The target is the ribonuclease P protein component from Ignavibacteriota.

Target sequence: MLKTFGLSKAERIKSKLEFELVYNKGNTLYSNSRKLKAIFYIYTSENSSSKVAFAVFKKAGNAVWRNRVKRLLREIYRTNKYLILDSLKNKSILLVFSLNSVSQKTHPQIYINDLRVDMLNLMTKIGNEF

Starting minibinder sequence: NVKEEIERLIKKMEEAVERMEKEPGEGAEREFKYIFALYEAILALVDDAPPDDDETYEALEDDAEDIFLEALEIYKKKRKQ

Nothing here is measured in a laboratory: every structure and every outcome is computed.

True or false: the binder mutations p.Asp52Glu/p.Lys76Leu are predicted to boost affinity for the target. False; it stays about level. Binder position 52 lies in a loop and makes no lasting contact with either side chain. In helix 3, Leu76 gives up the lysine's hydrogen bond to the backbone of target Tyr23 but packs against both Tyr23 and Asn24, perhaps an even trade. The starting design remains the template, the best design so far and the basis of the next variant.

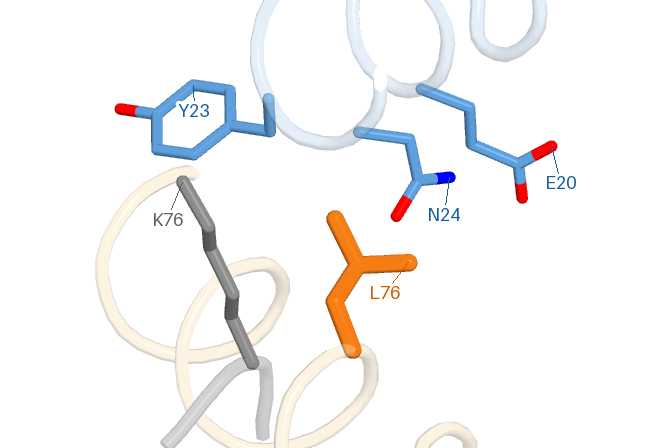
Binder p.Lys76Leu beside target Tyr23 and Asn24, with the old side chain gray, the new one orange and target residues blue. Dashes in these pictures mark polar contacts in a single prediction; the text follows the consensus of the predictions, so the two can differ.

What is the expected affinity change for the p.Tyr39Leu/p.Glu61Asn/p.Glu65Asp variant? A decrease. Leu39, in binder helix 2, packs on target Phe19, which the tyrosine only grazed. In helix 3, however, Asn61 loses the salt bridge to target Lys14, and the shorter Asp65 loses the one to target Lys70. The lost charge pairs plausibly outweigh the new packing, and the template stands.

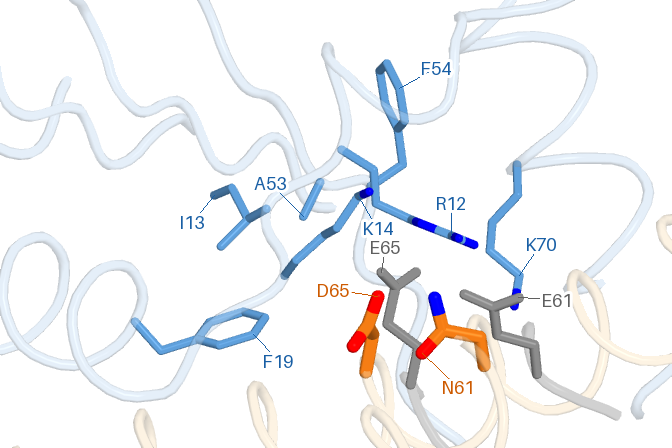
Binder p.Glu65Asp and p.Glu61Asn near target Arg12, Lys14 and Lys70.

What's the verdict on p.Asp52Glu/p.Glu61Tyr? Neutral, with predicted binding about unchanged. Binder Tyr61 lies against target Arg12 instead of pairing with Lys14. Binder Asp47 picks up a salt bridge to that lysine, which may compensate, while Glu52 stays out of contact. Neither mutation is kept.

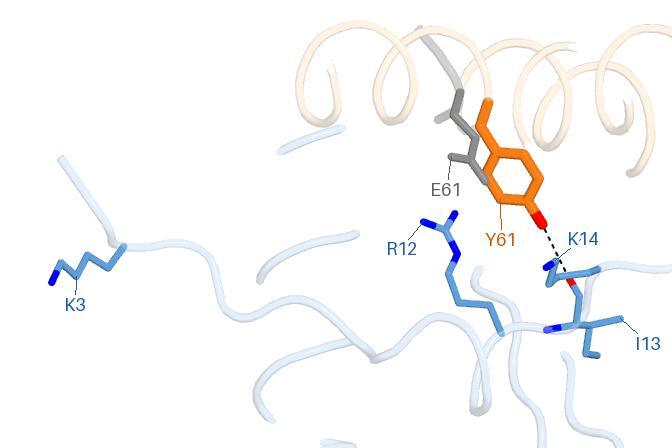
Binder p.Glu61Tyr near target Arg12 and Lys14.

True or false: p.Phe32Tyr/p.Asp52Glu/p.Phe68Tyr should raise the modelled affinity. True, it goes up. Phe32, in binder helix 2, had no stable contact, whereas Tyr32 packs against target Glu20 and hydrogen-bonds to it, as its added hydroxyl allows. Binder Tyr68 keeps the phenylalanine's packing on target Phe19, and Glu52 remains clear of the target. The new hydrogen bond is a plausible contributor, though its effect is not isolated. All three mutations enter the template.

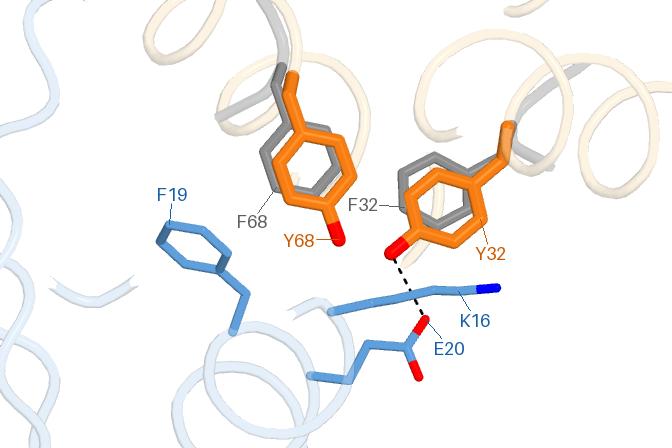
Binder p.Phe68Tyr and p.Phe32Tyr with target Lys16, Phe19 and Glu20.

How is affinity expected to change with p.Leu69Ala/p.Lys76Ala? It falls. Binder Leu69, in helix 3, covers a hydrophobic patch made of target Phe19, Tyr23, Ala55 and Phe57, and alanine hardly reaches it. Binder Ala76 loses both the hydrogen bond and the close packing with target Tyr23. The two small side chains probably leave this surface poorly covered, and the template is unchanged.

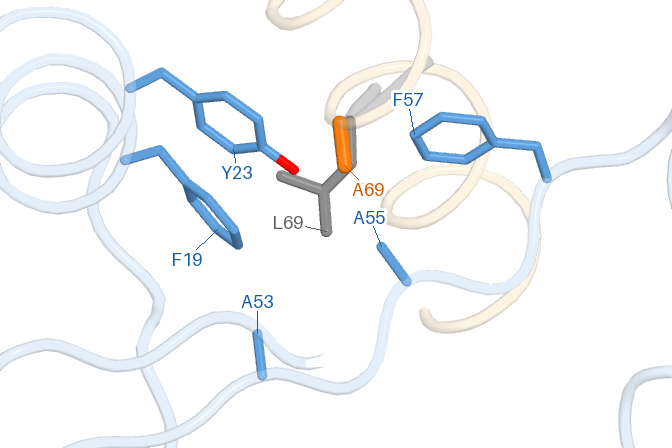
Binder p.Leu69Ala facing target Phe19, Tyr23, Ala55 and Phe57.

What's the verdict on p.Asp66His/p.Lys76Ile? Unfavourable, with weaker predicted binding. Binder Asp66, in helix 3, forms salt bridges with target Arg66 and Lys70. Histidine hydrogen-bonds to Lys70 and to the backbone of target Phe54 and Val56, but makes neither bridge. Binder Ile76 still packs on target Tyr23, without the hydrogen bond. Removing a negative charge between two basic residues may be the main cost. The variant is dropped.

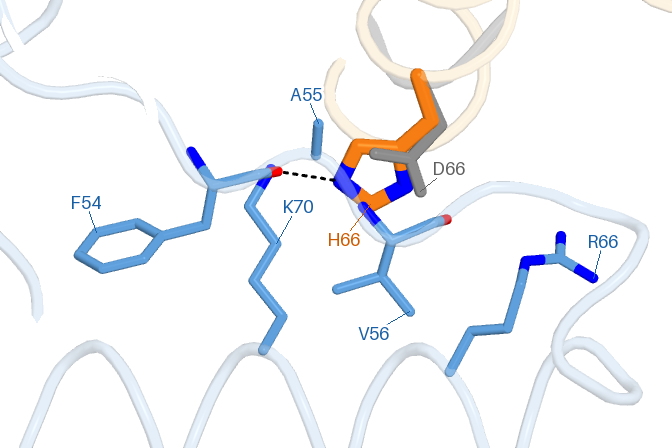
Binder p.Asp66His among target Phe54, Val56, Arg66 and Lys70.

True or false: p.Glu61Asp/p.Asp62His/p.Glu65Ile is predicted to strengthen binding. False; affinity drops sharply. Binder Asp61 trades its salt bridge from target Lys14 to Arg12. Next along helix 3, His62 still rests on target Lys70 but loses the bridges to Arg12 and Arg74, and Ile65 loses those to Arg12 and Lys70. Stripping two acids from so basic a site probably outweighs the contacts gained elsewhere with target Lys14. The template stays.

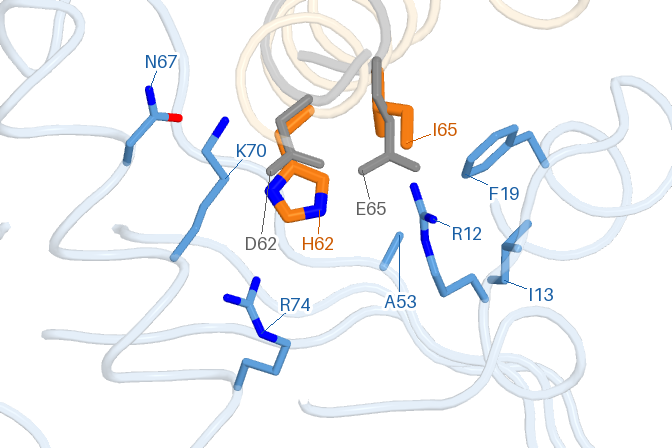
Binder p.Asp62His and p.Glu65Ile near target Arg12, Lys70 and Arg74.

What is the expected affinity change for p.Phe36Glu/p.Asp63Leu/p.Leu72Lys? A large decrease, and the binder can no longer be placed with confidence. In the template, which is retained, Phe36 packs on target Lys16, Leu72 packs on target Phe19, Glu20 and Tyr23, and Asp63 sits at the edge of target Arg66 and Asn67. Charging two hydrophobic contact residues may be what disrupts the interface, but the new contacts cannot be read.

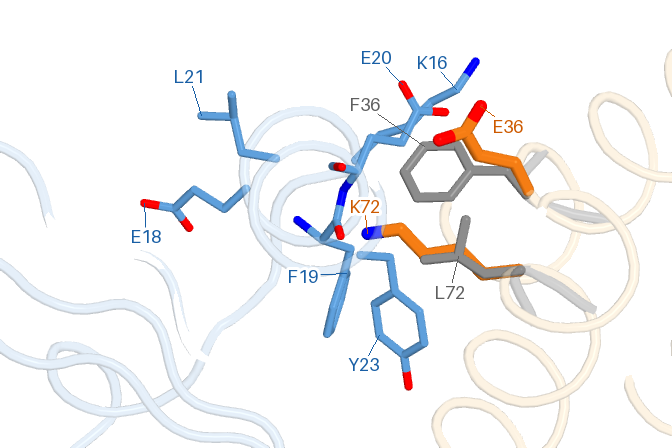
Binder p.Leu72Lys and p.Phe36Glu, overlaid on the template's pose, near target Lys16, Phe19 and Tyr23.

What's the verdict on p.Glu65Asp/p.Glu73Asp? Strongly unfavourable, with much weaker modelled binding. Both helix 3 mutations keep the charge and shorten the side chain by one carbon. Binder Asp65 pairs with target Lys14 instead of Arg12 and Lys70, and binder Asp73 keeps target Phe57 but loses Tyr23. Reach appears to matter as well as charge, so both glutamates stay in the template.

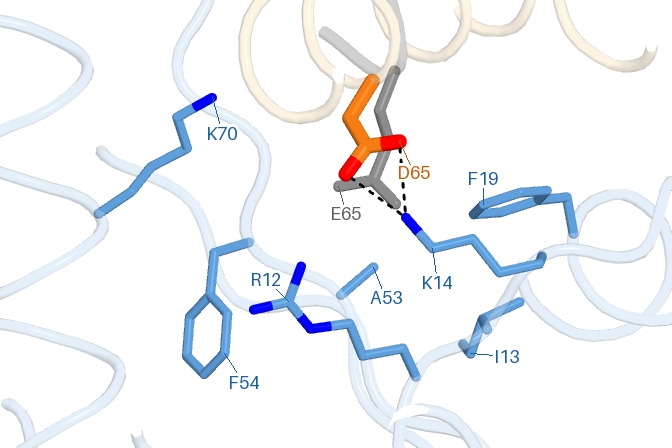
Binder p.Glu65Asp near target Arg12, Lys14 and Lys70.

True or false: p.Phe36Trp/p.Glu70Gly would boost the predicted affinity. True, it rises. In binder helix 2, Trp36 spreads over target Ser15, Lys16 and Phe19, where phenylalanine met only Lys16. Binder Gly70 gives up most of the glutamate's contact with target Phe57, while binder Asp62 regains a salt bridge to target Lys70. The broader ring is an appealing explanation, although the glycine may contribute too. The template takes both mutations.

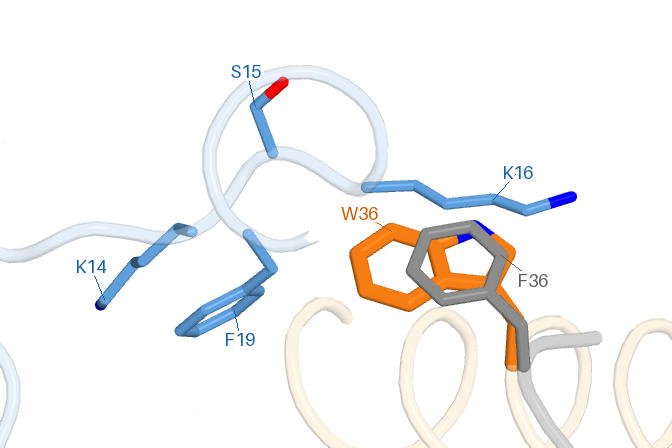
Binder p.Phe36Trp beside target Ser15, Lys16 and Phe19.

What affinity change is expected from p.Glu61Trp/p.Asp66Ile/p.Leu69Trp? A steep decrease. Binder Trp69 reaches further across the hydrophobic patch, adding target Val22, Ala53, Phe57 and Val96. Yet binder Trp61 replaces salt bridges to target Arg12 and Lys14 with packing, and binder Ile66 forfeits those to target Arg66 and Lys70, along with a hydrogen bond to the Val56 backbone. Extra hydrophobic contact does not seem to repay these losses, and the template holds.

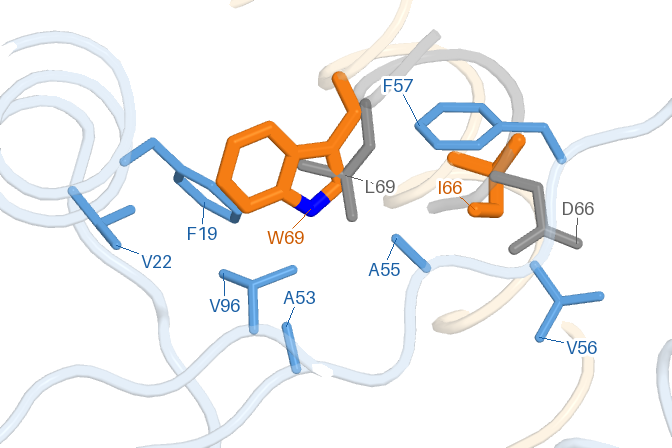
Binder p.Leu69Trp and p.Asp66Ile against target Phe19, Val22, Val56 and Phe57.

What's the verdict on p.Glu14Leu/p.Asp62Lys? Very unfavourable: predicted binding is far weaker, and no reliable bound arrangement emerges. In the template, helix 1 residue Glu14 pairs with target Lys58, and Asp62 bridges target Arg12, Lys70 and Arg74. Leucine cannot form the first pair, and a lysine would probably be repelled by the three positive charges. Neither mutation is adopted.

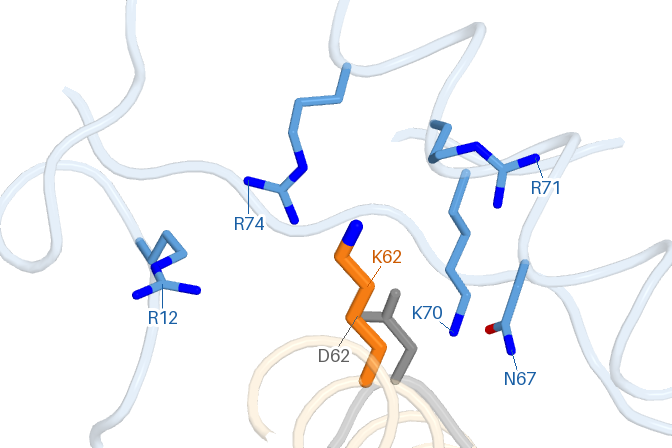
Binder p.Asp62Lys with target Arg12, Lys70 and Arg74.

True or false: p.Asp66Gln/p.Leu72Val should improve computed affinity. False; it falls a long way. Like histidine, binder Gln66 hydrogen-bonds to the target backbone at Phe54 and Val56 but has no salt bridges to Arg66 and Lys70. The shorter Val72, in binder helix 3, keeps target Tyr23 and loses Phe19, and binder Tyr32 also lets go of target Glu20. Lost charge and thinner packing could both be responsible. The template is unchanged.

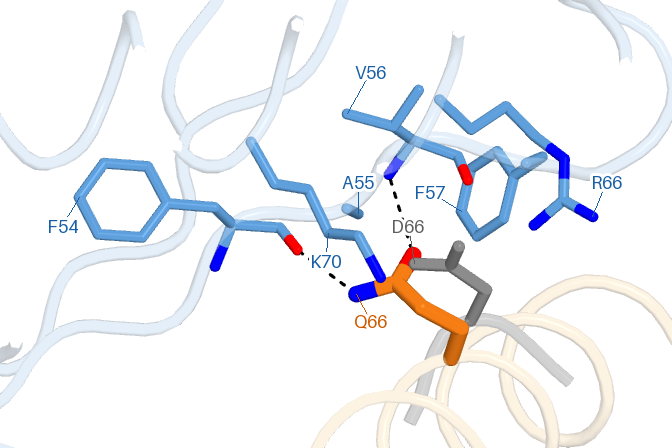
Binder p.Asp66Gln near target Phe54, Val56, Arg66 and Lys70.

What is the expected affinity change for the p.Glu55Asp/p.Lys76Leu variant? An increase. Early in binder helix 3, Glu55 only packed against target Arg71, whereas Asp55 forms a salt bridge with it. Binder Leu76 again exchanges a hydrogen bond for packing on target Tyr23 and Asn24. That leucine appeared in a neutral variant earlier, so the gain may come from Asp55 or from the changed background. Both mutations join the template.

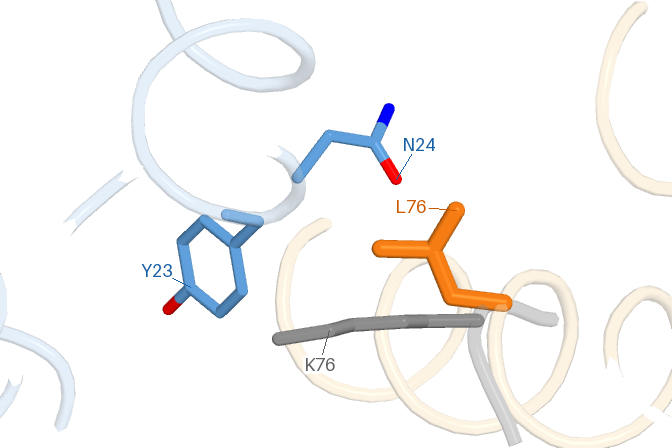
Binder p.Lys76Leu beside target Tyr23 and Asn24.

What's the verdict on p.Glu29Lys/p.Glu61Tyr? Unfavourable, as predicted binding weakens. Binder position 29, in helix 2, has no lasting contact before or after. Binder Tyr61 packs on target Phe5 and Arg12 and hydrogen-bonds to the arginine, but displaces salt bridges to both Arg12 and Lys14. When this tyrosine appeared in a neutral variant, it displaced only one bridge, which may explain the difference. The template stands.

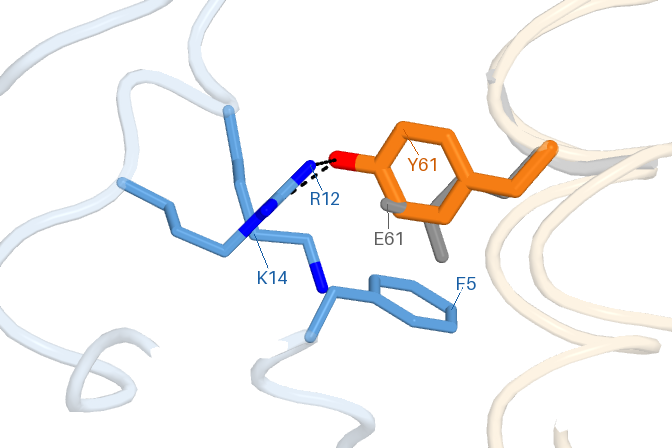
Binder p.Glu61Tyr with target Phe5, Arg12 and Lys14.

True or false: p.Asp55Pro/p.Glu61Tyr is predicted to tighten binding. False; affinity goes down. Binder Pro55 loses the salt bridge to target Arg71, and Tyr61 now packs only on target Phe5, leaving Arg12 and Lys14. Each mutation removes an acid from a basic neighbourhood, so either could account for the decline. Both are discarded.

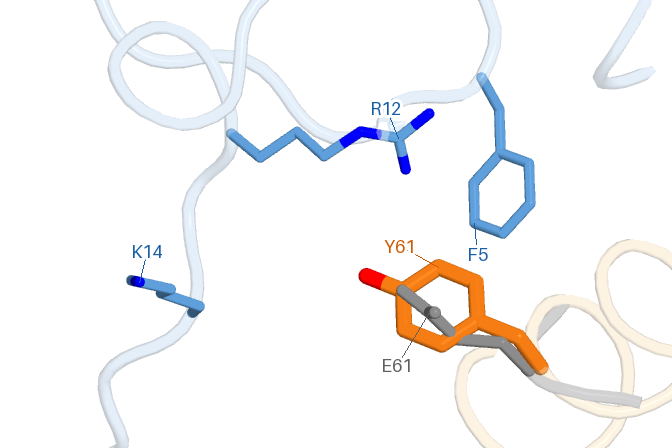
Binder p.Glu61Tyr near target Phe5, Arg12 and Lys14.

How is affinity expected to respond to p.Glu61Tyr/p.Ile67Leu/p.Gly70Glu? It decreases. Binder Tyr61 rests on target Arg12 without the glutamate's salt bridges, Leu67 loses a faint contact with target Lys58, and the restored Glu70 packs on target Phe57. Elsewhere, binder Asp55 and Glu58 both lose their bridges to target Arg71. Weaker charge pairing again seems a likely cause, and the template stays.

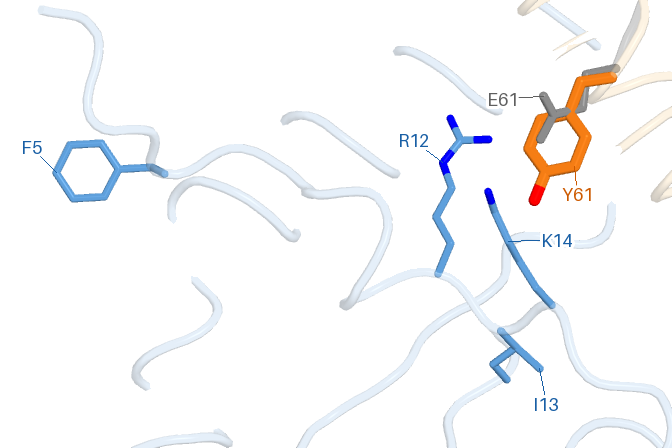
Binder p.Glu61Tyr beside target Phe5, Arg12, Ile13 and Lys14.

What's the verdict on p.Glu14Lys/p.Leu72Val? Strongly unfavourable, with far weaker predicted binding. Reversing the charge at binder position 14 ends its salt bridge to target Lys58. Binder Val72 once more loses target Phe19, and so does binder Trp36. Both variants carrying Val72 fare badly, which suggests that leucine's length matters, though valine is never tested alone. The variant is set aside.

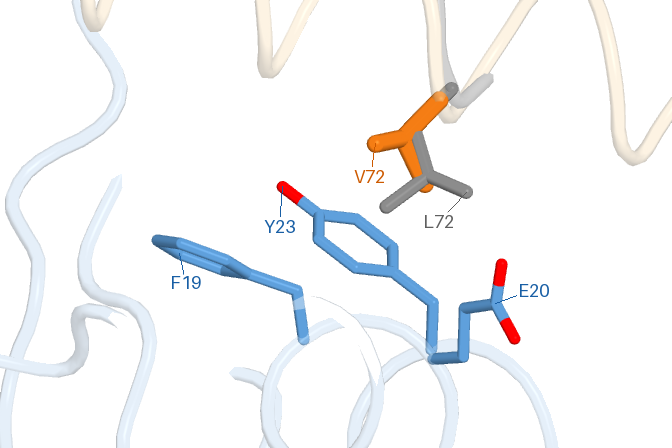
Binder p.Leu72Val near target Phe19, Glu20 and Tyr23.

True or false: p.Tyr39Phe/p.Lys80Arg would raise the modelled affinity. False; it stays about level. Binder Phe39 only brushes target Phe19, as the tyrosine did. At the end of binder helix 3, Arg80 just reaches target Tyr23 and Asn24, where lysine made no stable contact. These conservative mutations probably sit too far out to matter, and neither is kept.

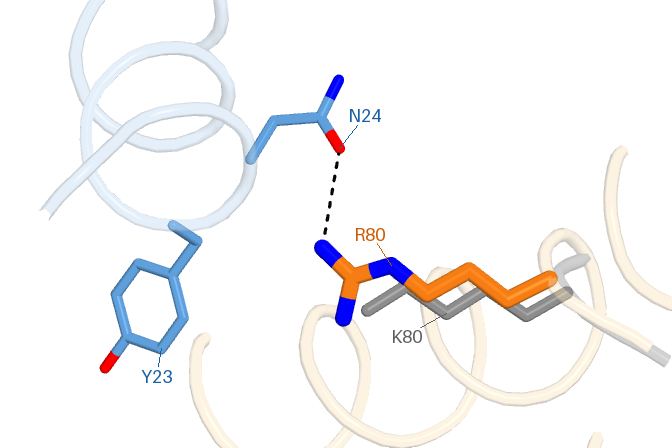
Binder p.Lys80Arg near target Tyr23 and Asn24.

The best design overall is the last template, p.Phe32Tyr/p.Phe36Trp/p.Asp52Glu/p.Glu55Asp/p.Phe68Tyr/p.Glu70Gly/p.Lys76Leu. It is predicted to bind far better than the starting design, and its interface is modelled with confidence.

Final sequence: NVKEEIERLIKKMEEAVERMEKEPGEGAEREYKYIWALYEAILALVDDAPPEDDDTYEALEDDAEDIYLGALEIYLKKRKQ

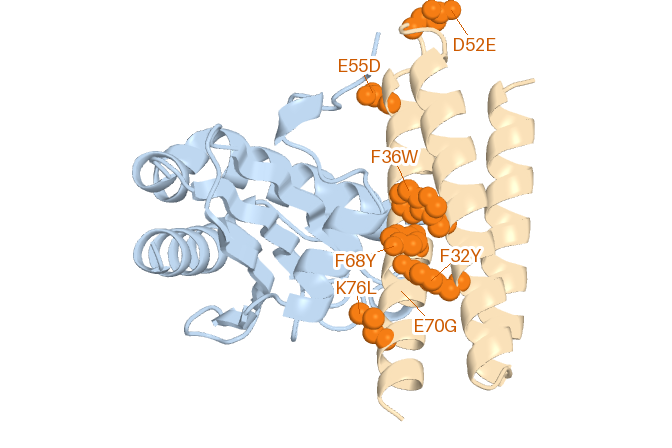
The final complex, with the target pale blue, the binder pale orange and the side chains that differ from the start as orange spheres.

Against this target, the predictions favour a helix that is acidic along one stretch and hydrophobic along the next. Binder Asp55 and Glu58 pair with target Arg71, Glu61 with Arg12 and Lys14, Asp62 with Lys70 and Arg74, Glu65 with Lys70, and Asp66 with Arg66 and Lys70. From helix 1, Glu14 adds a bridge to target Lys58. Length appears to count too, with aspartate favoured at binder position 55 and glutamate at 65 and 73.

On the surface around target Phe19 and Tyr23, the predictions favour substantial nonpolar or aromatic side chains: binder Tyr68, Leu69 and Leu72, with Leu76 at the rim. Helix 2 supports them with a broad ring, Trp36, and with Tyr32 hydrogen-bonding to target Glu20.

The mutations to avoid are those that neutralise or reverse the interface acids, especially at binder positions 62 and 66, shrink Leu69 or Leu72, or put charge at 36 and 72. New packing that costs salt bridges brings no predicted gain. Because every variant combines mutations, these preferences for individual positions remain inferences.